Designing a minibinder for a response regulatory domain

A methionine offers its long, flexible, nonpolar side chain from a helix of the target, a response regulatory domain-containing protein from the Bacteroidota/Chlorobiota group. Two leucines, an alanine, two serines and a glutamate share the site with it. All structures and outcomes here are computed, with each effect judged at a predicted interface rather than measured.

Target sequence: MKMKNILFYSPDLSFCASVLMYFEKKYAVTTTNDFHQIEVFLKNSEFDMLILDSQPNEKIEQLICNIRPIPIIMTYVFTRNILTLESQIRSHVNAILYKPFDFEEMSGKIDILMAN

Starting binder, 90 residues: EEEESTKEDVKKVVKKKGKKLGVPEEIIEEVIEAAEKSAEAAEKVVEKYEDKLSPEQLAKARFLIRLALVLYEMVKEGEKFDFFLKEFLN

The predicted pose of the binder on its target:
């Protein structure tokens, strides 16, 4: 069975490195800490999933509305000041993981979405 | 007197992980040198060996590219990767 490709975005380089190392044997993970590189990666390579480590914002909403349909997971800290944007993005994302979570939780969510 | 992670630390980490994964040392060293320059240069290293490596070996080489790039970026930003790498490499 062919290893699935994941694009992982986070402005946190330590998180990028941790995700890369944790999933090394299970998924082909490409990481970027540059938001503008997300669309470049998606155009130049095939990915089975996009994971966005970011609070909801207008740039995120515009991105997820304009990319081809692949499973999208968002990870962020829940706060009340994001409720309006969160409601707008929910129709475009397949799962939200609220921080804090561990890698087993992330892996489980990825596995469920990849099975469908 | 806290010491920041350096480019030499990146080279040590990537070399150690690459050897553990079974990637040929010559490819590891080319990845390290190319990733210091750019993501584009590093990808050219993988393209050079595309016909000489199995799909599994190519995946491991691409993993090393991503690792080197993120660690070099951490050095550039003045971030330390000692606590993170202690868990995965020690």
């Amino acid at each position: 069975m062919k290893m699935k490709n994941i694009l992982f975005y986070s402005p946190d380089l330590s998180f990028c490195a941790s995700v890369l190392m944790y999933f090394e044997k299970k998924y082909a993970v490409t990481t970027t800490n540059d938001f503008h590189q997300i669309e470049v990666f998606l155009k130049n390579s095939e990915f089975d999933m996009l994971i966005l480590d970011s609070q909801p914002n207008e740039k995120i909403e515009q991105l997820i509305c304009n990319i081809r349909p692949i499973p999208i997971i968002m990870t962020y800290v829940f706060t009340r000041n994001i409720l309006t944007l969160e409601s707008q993005i929910r129709s475009h994302v397949n799962a939200i993981l609220y921080k804090p979570f561990d890698f087993e939780e992330m892996s489980g969510k990825i596995d469920i979405l990849m099975a469908n | 007197e806290e010491e920041e992670s350096t480019k030499e630390d990146v080279k040590k980490v990537v070399k150690k992980k690459g050897k553990k994964l079974g990637v040929p040392e010559e490819i590891i060293e080319e990845v390290i040198e190319a990733a210091e320059k750019s993501a584009e240069a590093a990808e050219k290293v993988v393209e050079k060996y595309e016909d000489k490596l199995s799909p599994e070996q190519l995946a491991k080489a691409r993993f090393l590219i991503r690792l080197a790039l993120v660690l070099y970026e951490m050095v550039k930003e003045g971030e330390k990767f000692d606590f993170f790498l202690k868990e995965f490499l020690n």

That methionine is target M21. Each round mutates the parent, meaning the best binder so far, and mutations carry forward only when the variant becomes the new parent.

Round 1. Binder S5 has no steady target contact, while F88 rests against target M21. What do S5L and F88Y do?

Prediction: Predicted binding is greatly reduced, and the variant cannot be placed reliably on the target. The added hydroxyl may suit the methionine poorly, but either mutation could be responsible.

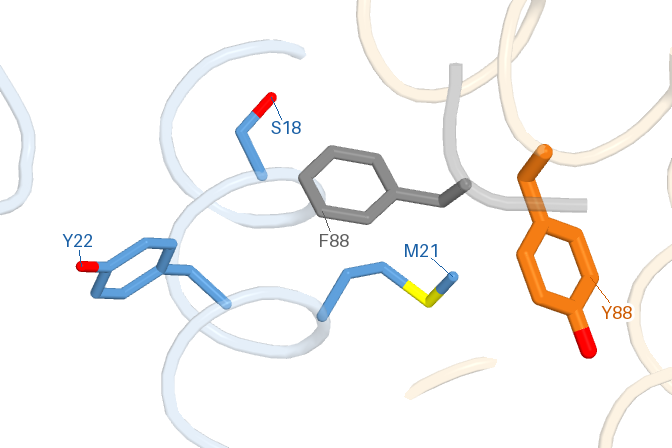
F88Y near target S18, M21 and Y22, with the old side chain gray, the new one orange and target residues blue. Throughout, dashed lines are the polar contacts of just the one model drawn; the text follows the consensus of the predictions, so the two can differ.

Round 2. Binder V70 touches target A17, E77 touches target L13, and F84 spans target A17, S18 and M21. What follows from V70A, E77K and F84L?

Prediction: There is a large reduction in predicted binding, with no dependable pose. Shrinking two side chains around target A17 at once may leave that small residue poorly covered.

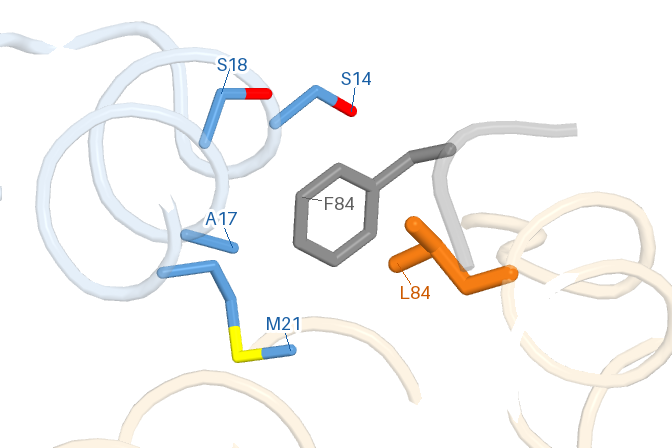
F84L with target S14, A17, S18 and M21, the variant overlaid on the parent's pose.

Round 3. Binder L67 lies against target L20 and M21, V70 against target A17, and loop residue E79 against target L13. How does a variant with L67A, V70I and E79F fare?

Prediction: Predicted binding is sharply reduced, and the arrangement of the complex is uncertain. Alanine may leave a gap in the nonpolar face of binder helix 4, while the two larger residues could crowd it.

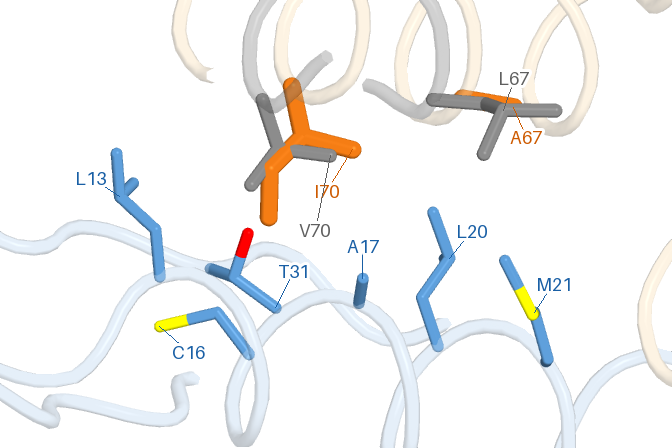
V70I and L67A with target residues including A17, L20 and M21.

Round 4. Binder M74 contacts target L13 and S14, F83 grazes target S14, and F88 meets target M21. What happens with M74H, F83W and F88Y?

Prediction: The trio greatly reduces predicted binding. No trustworthy pose emerges, so a penalty for adding polar groups beside target L13 and M21 is only a possibility.

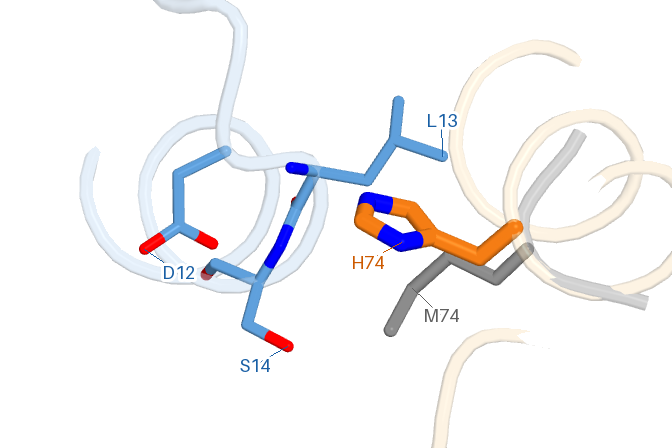
M74H with target D12, L13 and S14, the variant overlaid on the parent's pose.

Round 5. Binder F83 and L89 only brush target S14 and M21, respectively. What is the effect of giving them charges through F83R and L89E?

Prediction: Predicted binding is essentially unchanged, and the parent stays. Neither new residue holds a steady contact, and binder F84 loses target M21. These peripheral contacts seem to contribute little here.

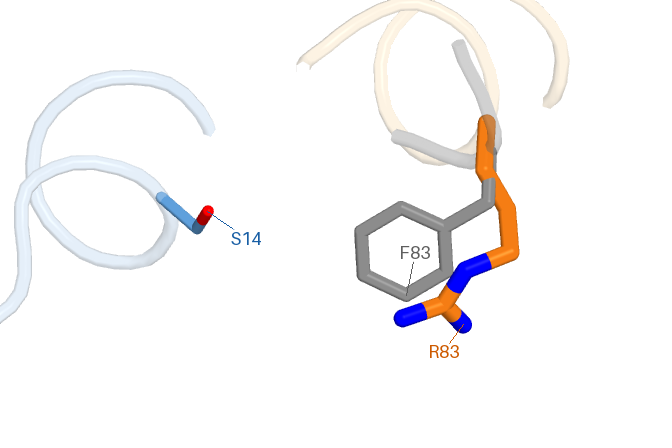
F83R beside target S14.

Round 6. Binder E73 in helix 4 leans on target L13, and F84 in helix 5 covers target A17, S18 and M21. What do E73Q and F84L bring?

Prediction: Predicted binding is improved, making this the new parent. Q73 still touches target L13, and L84 keeps only target A17. Binder L21 now reaches target E24, and binder F88 adds target S18. Removing a charge beside a leucine may help, or the smaller L84 may let its neighbors settle closer. Evidently F84L, also present in round 2, is tolerated in this company.

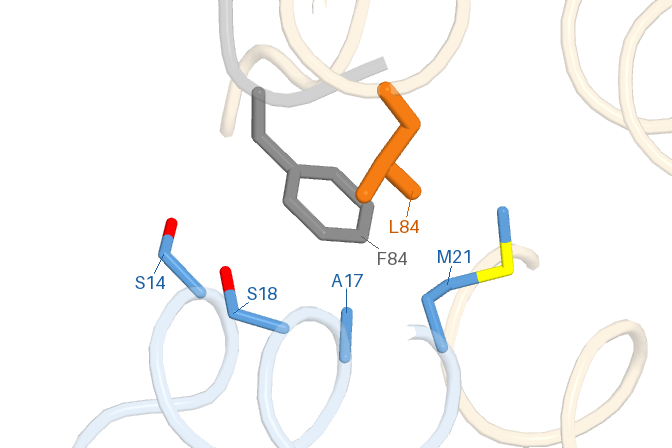
F84L with target S14, A17, S18 and M21.

Round 7. Binder loop residue K80 skims target S14, while F88 now lies across target S18, M21 and Y22. What results from K80I and F88L?

Prediction: Predicted binding is reduced by a wide margin. Neither replacement keeps a steady contact, binder K17 and L21 stop packing against target E24, and binder F83 leaves target S14. Leucine may be too short to stand in for the ring, although K80I could share the blame.

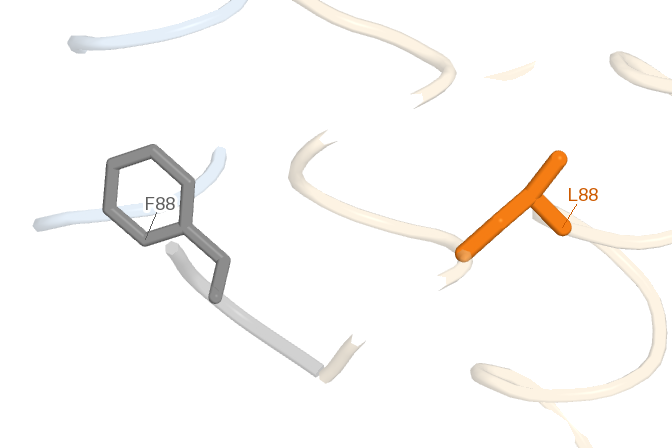
F88L, with the parent overlaid on the variant's pose.

Round 8. Binder A59 and L85 make no lasting target contact, and E77 touches target L13. How do A59R, E77K and L85Y change things?

Prediction: Predicted binding is greatly improved, and all three enter the parent. R59 lies against target M3, forms a salt bridge with target E24 and hydrogen-bonds to that glutamate's backbone. K77 stays on target L13, while Y85 has no steady partner. Binder Q73 gains a hydrogen bond to target N33, and binder L67 loses target L20. Arginine's reach and positive charge offer the likeliest explanation, though A59R is not tested alone.

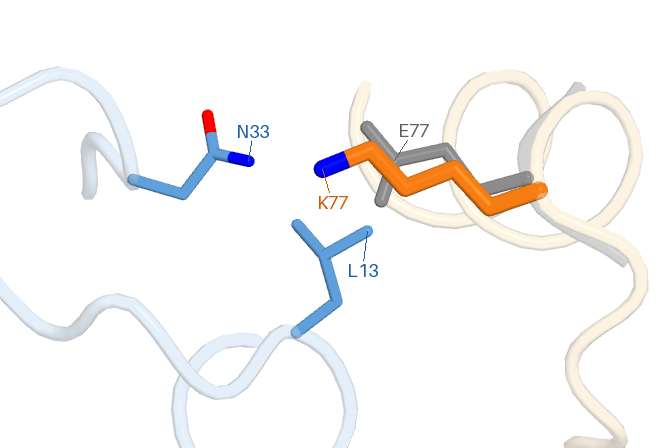
E77K with target L13 and N33.

Round 9. In binder helix 4, F63 covers target L20, M21 and E24, and M74 meets target L13 and S14. What comes of F63V and M74Y?

Prediction: A steep reduction in predicted binding follows, with no reliable placement. Valine probably covers less of the target helix, and a rigid tyrosine may not fit where methionine can bend.

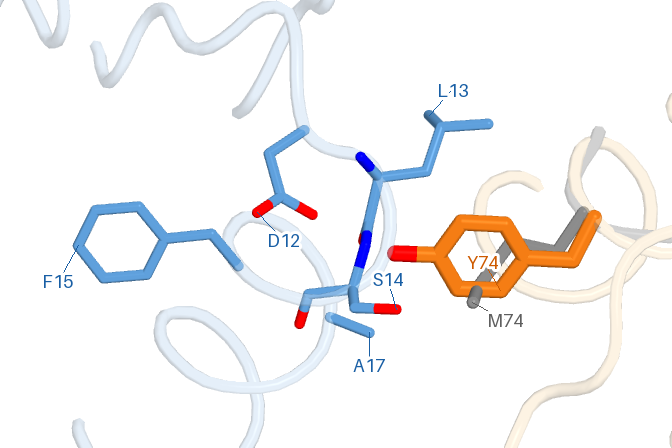
M74Y with target residues including L13, S14 and A17, the variant overlaid on the parent's pose.

Round 10. Binder K17 in helix 1 forms a salt bridge with target E24 and, like binder L67 and L89, touches target M21. What do K17R, L67W and L89M do?

Prediction: Predicted binding is much reduced. W67 contacts target A17, L20 and M21 and hydrogen-bonds to the alanine's backbone, and binder V70 gains target L13. However, R17 lacks the salt bridge, M89 has no steady contact, and binder F88 loses target Y22. The bulky tryptophan may win its contacts at its neighbors' expense.

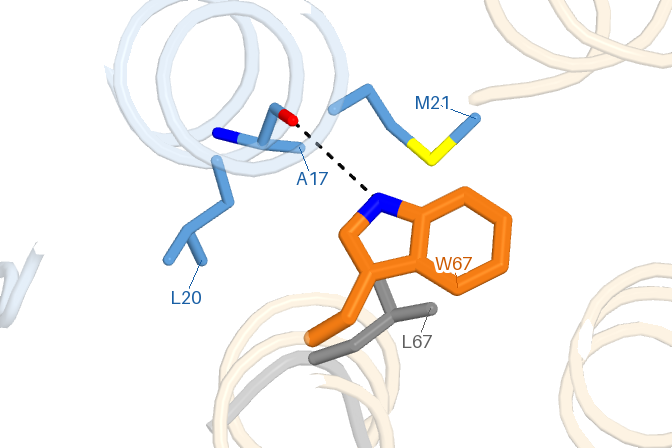
L67W with target A17, L20 and M21.

Round 11. Binder R66 rests on target L20, F83 on target S14, and F88 on target S18, M21 and Y22. Where do R66L, F83Y and F88D lead?

Prediction: Together they strongly reduce predicted binding. L66 keeps target L20 and Y83 hydrogen-bonds to target S14, but D88 only grazes target M21, which binder L89 also loses. A short, charged side chain is probably a poor substitute for a ring on this surface.

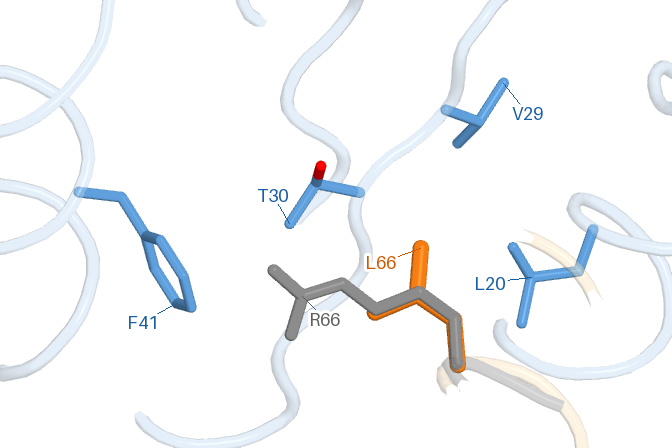
R66L with target L20, V29, T30 and F41.

Round 12. Binder V70 now sits against target A17 and L20, and F83 against target S14. What is expected of V70E and F83L?

Prediction: Predicted binding is greatly reduced, leaving no credible pose. The cost of burying a carboxylate between alanine and leucine is a plausible cause.

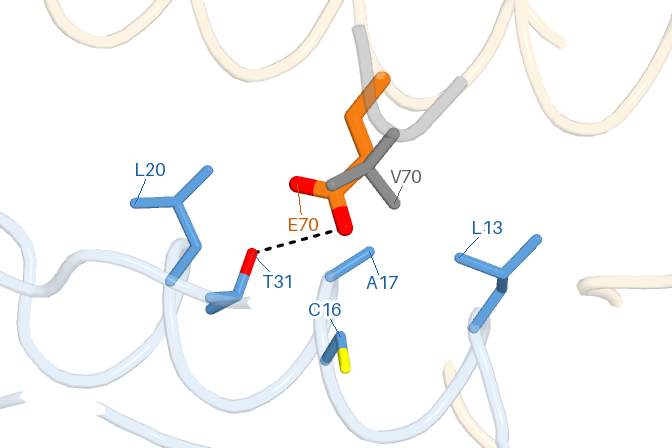
V70E with target L13, C16, A17, L20 and T31.

Round 13. Binder R59 engages target M3 and E24, while F88 covers target S18, M21 and Y22. What happens after R59Y and F88H?

Prediction: The result is a large reduction in predicted binding. Y59 touches target M3 and A28 and hydrogen-bonds to the backbone of target E24 and Y27, but cannot form a salt bridge. H88 retains only target M21. The lost charge pair, the narrower ring contact or both may account for this.

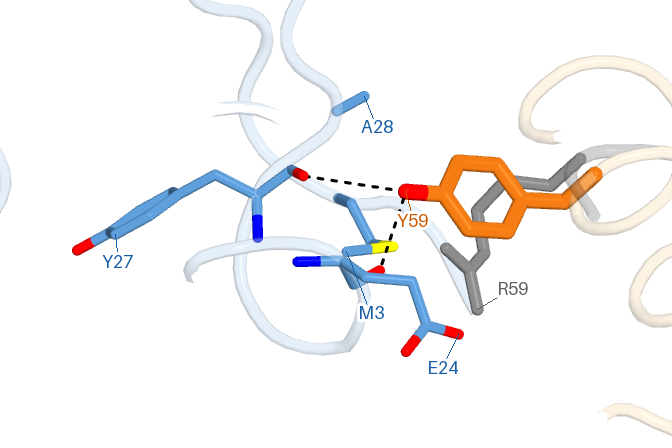
R59Y with target M3, E24, Y27 and A28.

Round 14. Binder K17 touches target M21 and pairs with target E24, and K80 lightly brushes target S14. How do K17M and K80Q fare?

Prediction: Predicted binding is about unchanged, so neither is kept. M17 holds target M21 without the salt bridge, and Q80 still brushes target S14. This bridge appears dispensable, perhaps because binder R59 also pairs with the glutamate.

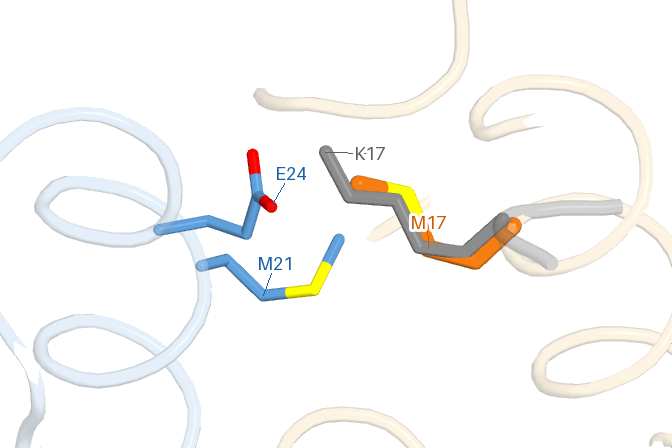
K17M with target M21 and E24.

Round 15. Binder E1, at the chain's start, has no steady target contact, and R66 lies along target L20. What do E1N and R66K produce?

Prediction: The pair improves predicted binding and joins the parent. N1 remains without a steady contact, whereas K66 keeps target L20, adds target V29 and hydrogen-bonds to that valine's backbone. Lysine's compact tip may fit against the target strand better than arginine's broad one.

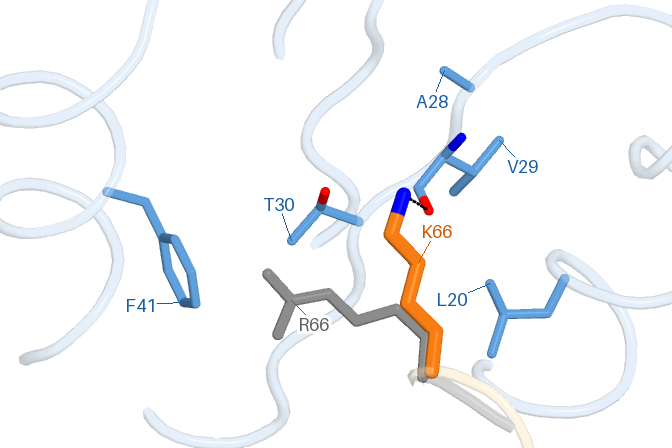
R66K with target residues including L20, V29 and T30.

Round 16. Binder K17 contacts target M21 and E24, and M74 contacts target L13 and S14. What follows from K17Q and M74H?

Prediction: Predicted binding is sharply reduced, although H74 keeps both contacts and target S14 gains hydrogen bonds with it and with the backbone of binder D82. Q17 merely skims target M21. Binder K66, F83 and F88 lose their packing against target V29, S14 and S18, respectively. Since round 14 tolerates losing the K17 salt bridge, histidine shifting the fit is a reasonable suspicion, but glutamine's poorer contact may also matter.

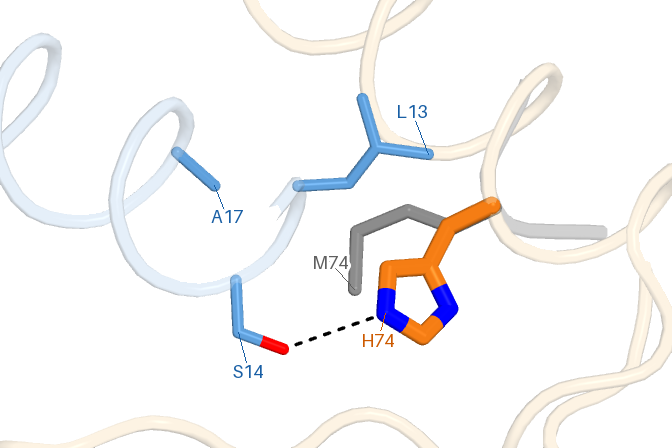
M74H with target L13, S14 and A17.

Round 17. Binder N1 has no steady partner, Q73 and K77 both touch target L13, and Q73 hydrogen-bonds to target N33. What is the effect of N1E, Q73M and K77N?

Prediction: These leave predicted binding roughly unchanged, and the parent stands. M73 touches target L13 without the hydrogen bond, and N77 hardly reaches that leucine. This suggests that all three positions are permissive, and that round 15 owes more to K66 than to N1.

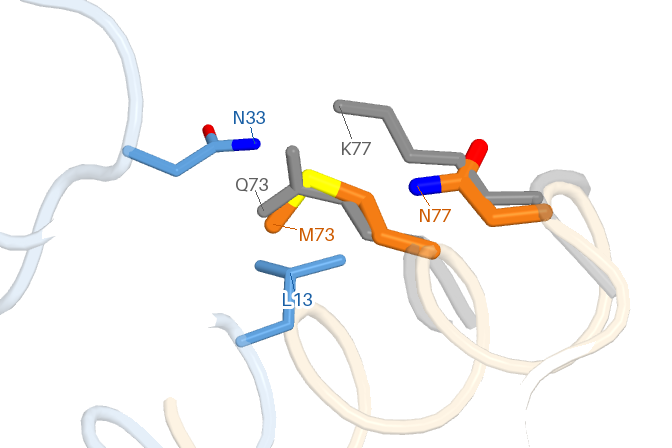
Q73M and K77N with target L13 and N33.

Round 18. Binder L67 meets target M21, E79 meets target L13, and F88 spans target S18, M21 and Y22. What do L67Y, E79H and F88L do?

Prediction: Predicted binding is greatly reduced. Y67 keeps target M21, but H79 only grazes target L13 and S14, L88 has no steady contact, and binder K17 and L21 lose target E24. The resemblance to round 7 points toward the shared F88L without isolating it.

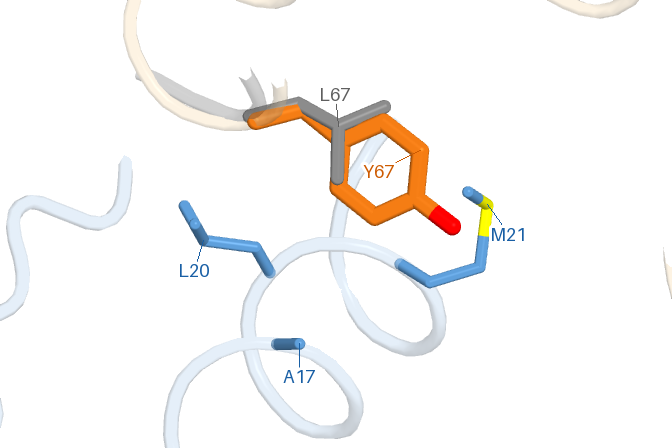
L67Y with target A17, L20 and M21.

The best design is the round 15 variant, carrying E1N, A59R, R66K, E73Q, E77K, F84L and L85Y. Its predicted binding is greatly improved over the start, and its interface is modelled with confidence.

Final sequence: NEEESTKEDVKKVVKKKGKKLGVPEEIIEEVIEAAEKSAEAAEKVVEKYEDKLSPEQLRKARFLIKLALVLYQMVKKGEKFDFLYKEFLN

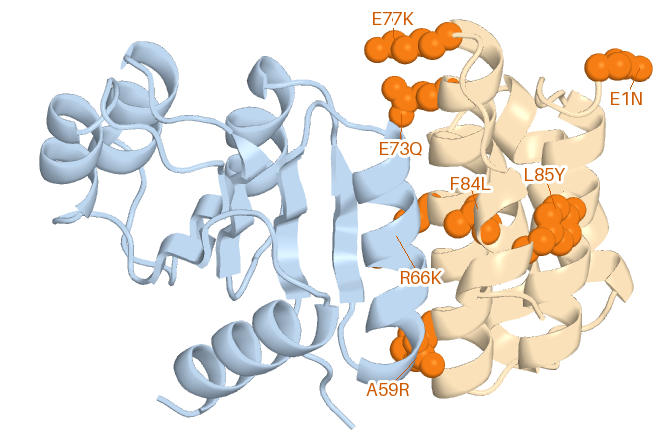
The whole final complex, with the target pale blue, the binder pale orange and side chains that differ from the start as orange spheres.

The predictions favor a closely fitted nonpolar face against target L13, A17, L20 and M21. Binder helix 4 supplies aromatic F63, medium-sized L67, compact V70 and flexible M74, and helix 5 lays the F88 ring across target S18, M21 and Y22. At the rim, they favor long, positive side chains: binder R59 pairing with target E24, and K66 reaching the backbone of target V29. Neutral Q73 and the smaller L84 are favored as a pair, while binder positions 1, 73 and 77 appear to allow some variety.

The predictions argue against resizing the central side chains, making them more polar, placing a charge at binder position 70 or replacing binder F88, although each of these changes is seen only alongside others. They favor preserving the nonpolar fit over adding hydrogen bonds at its expense.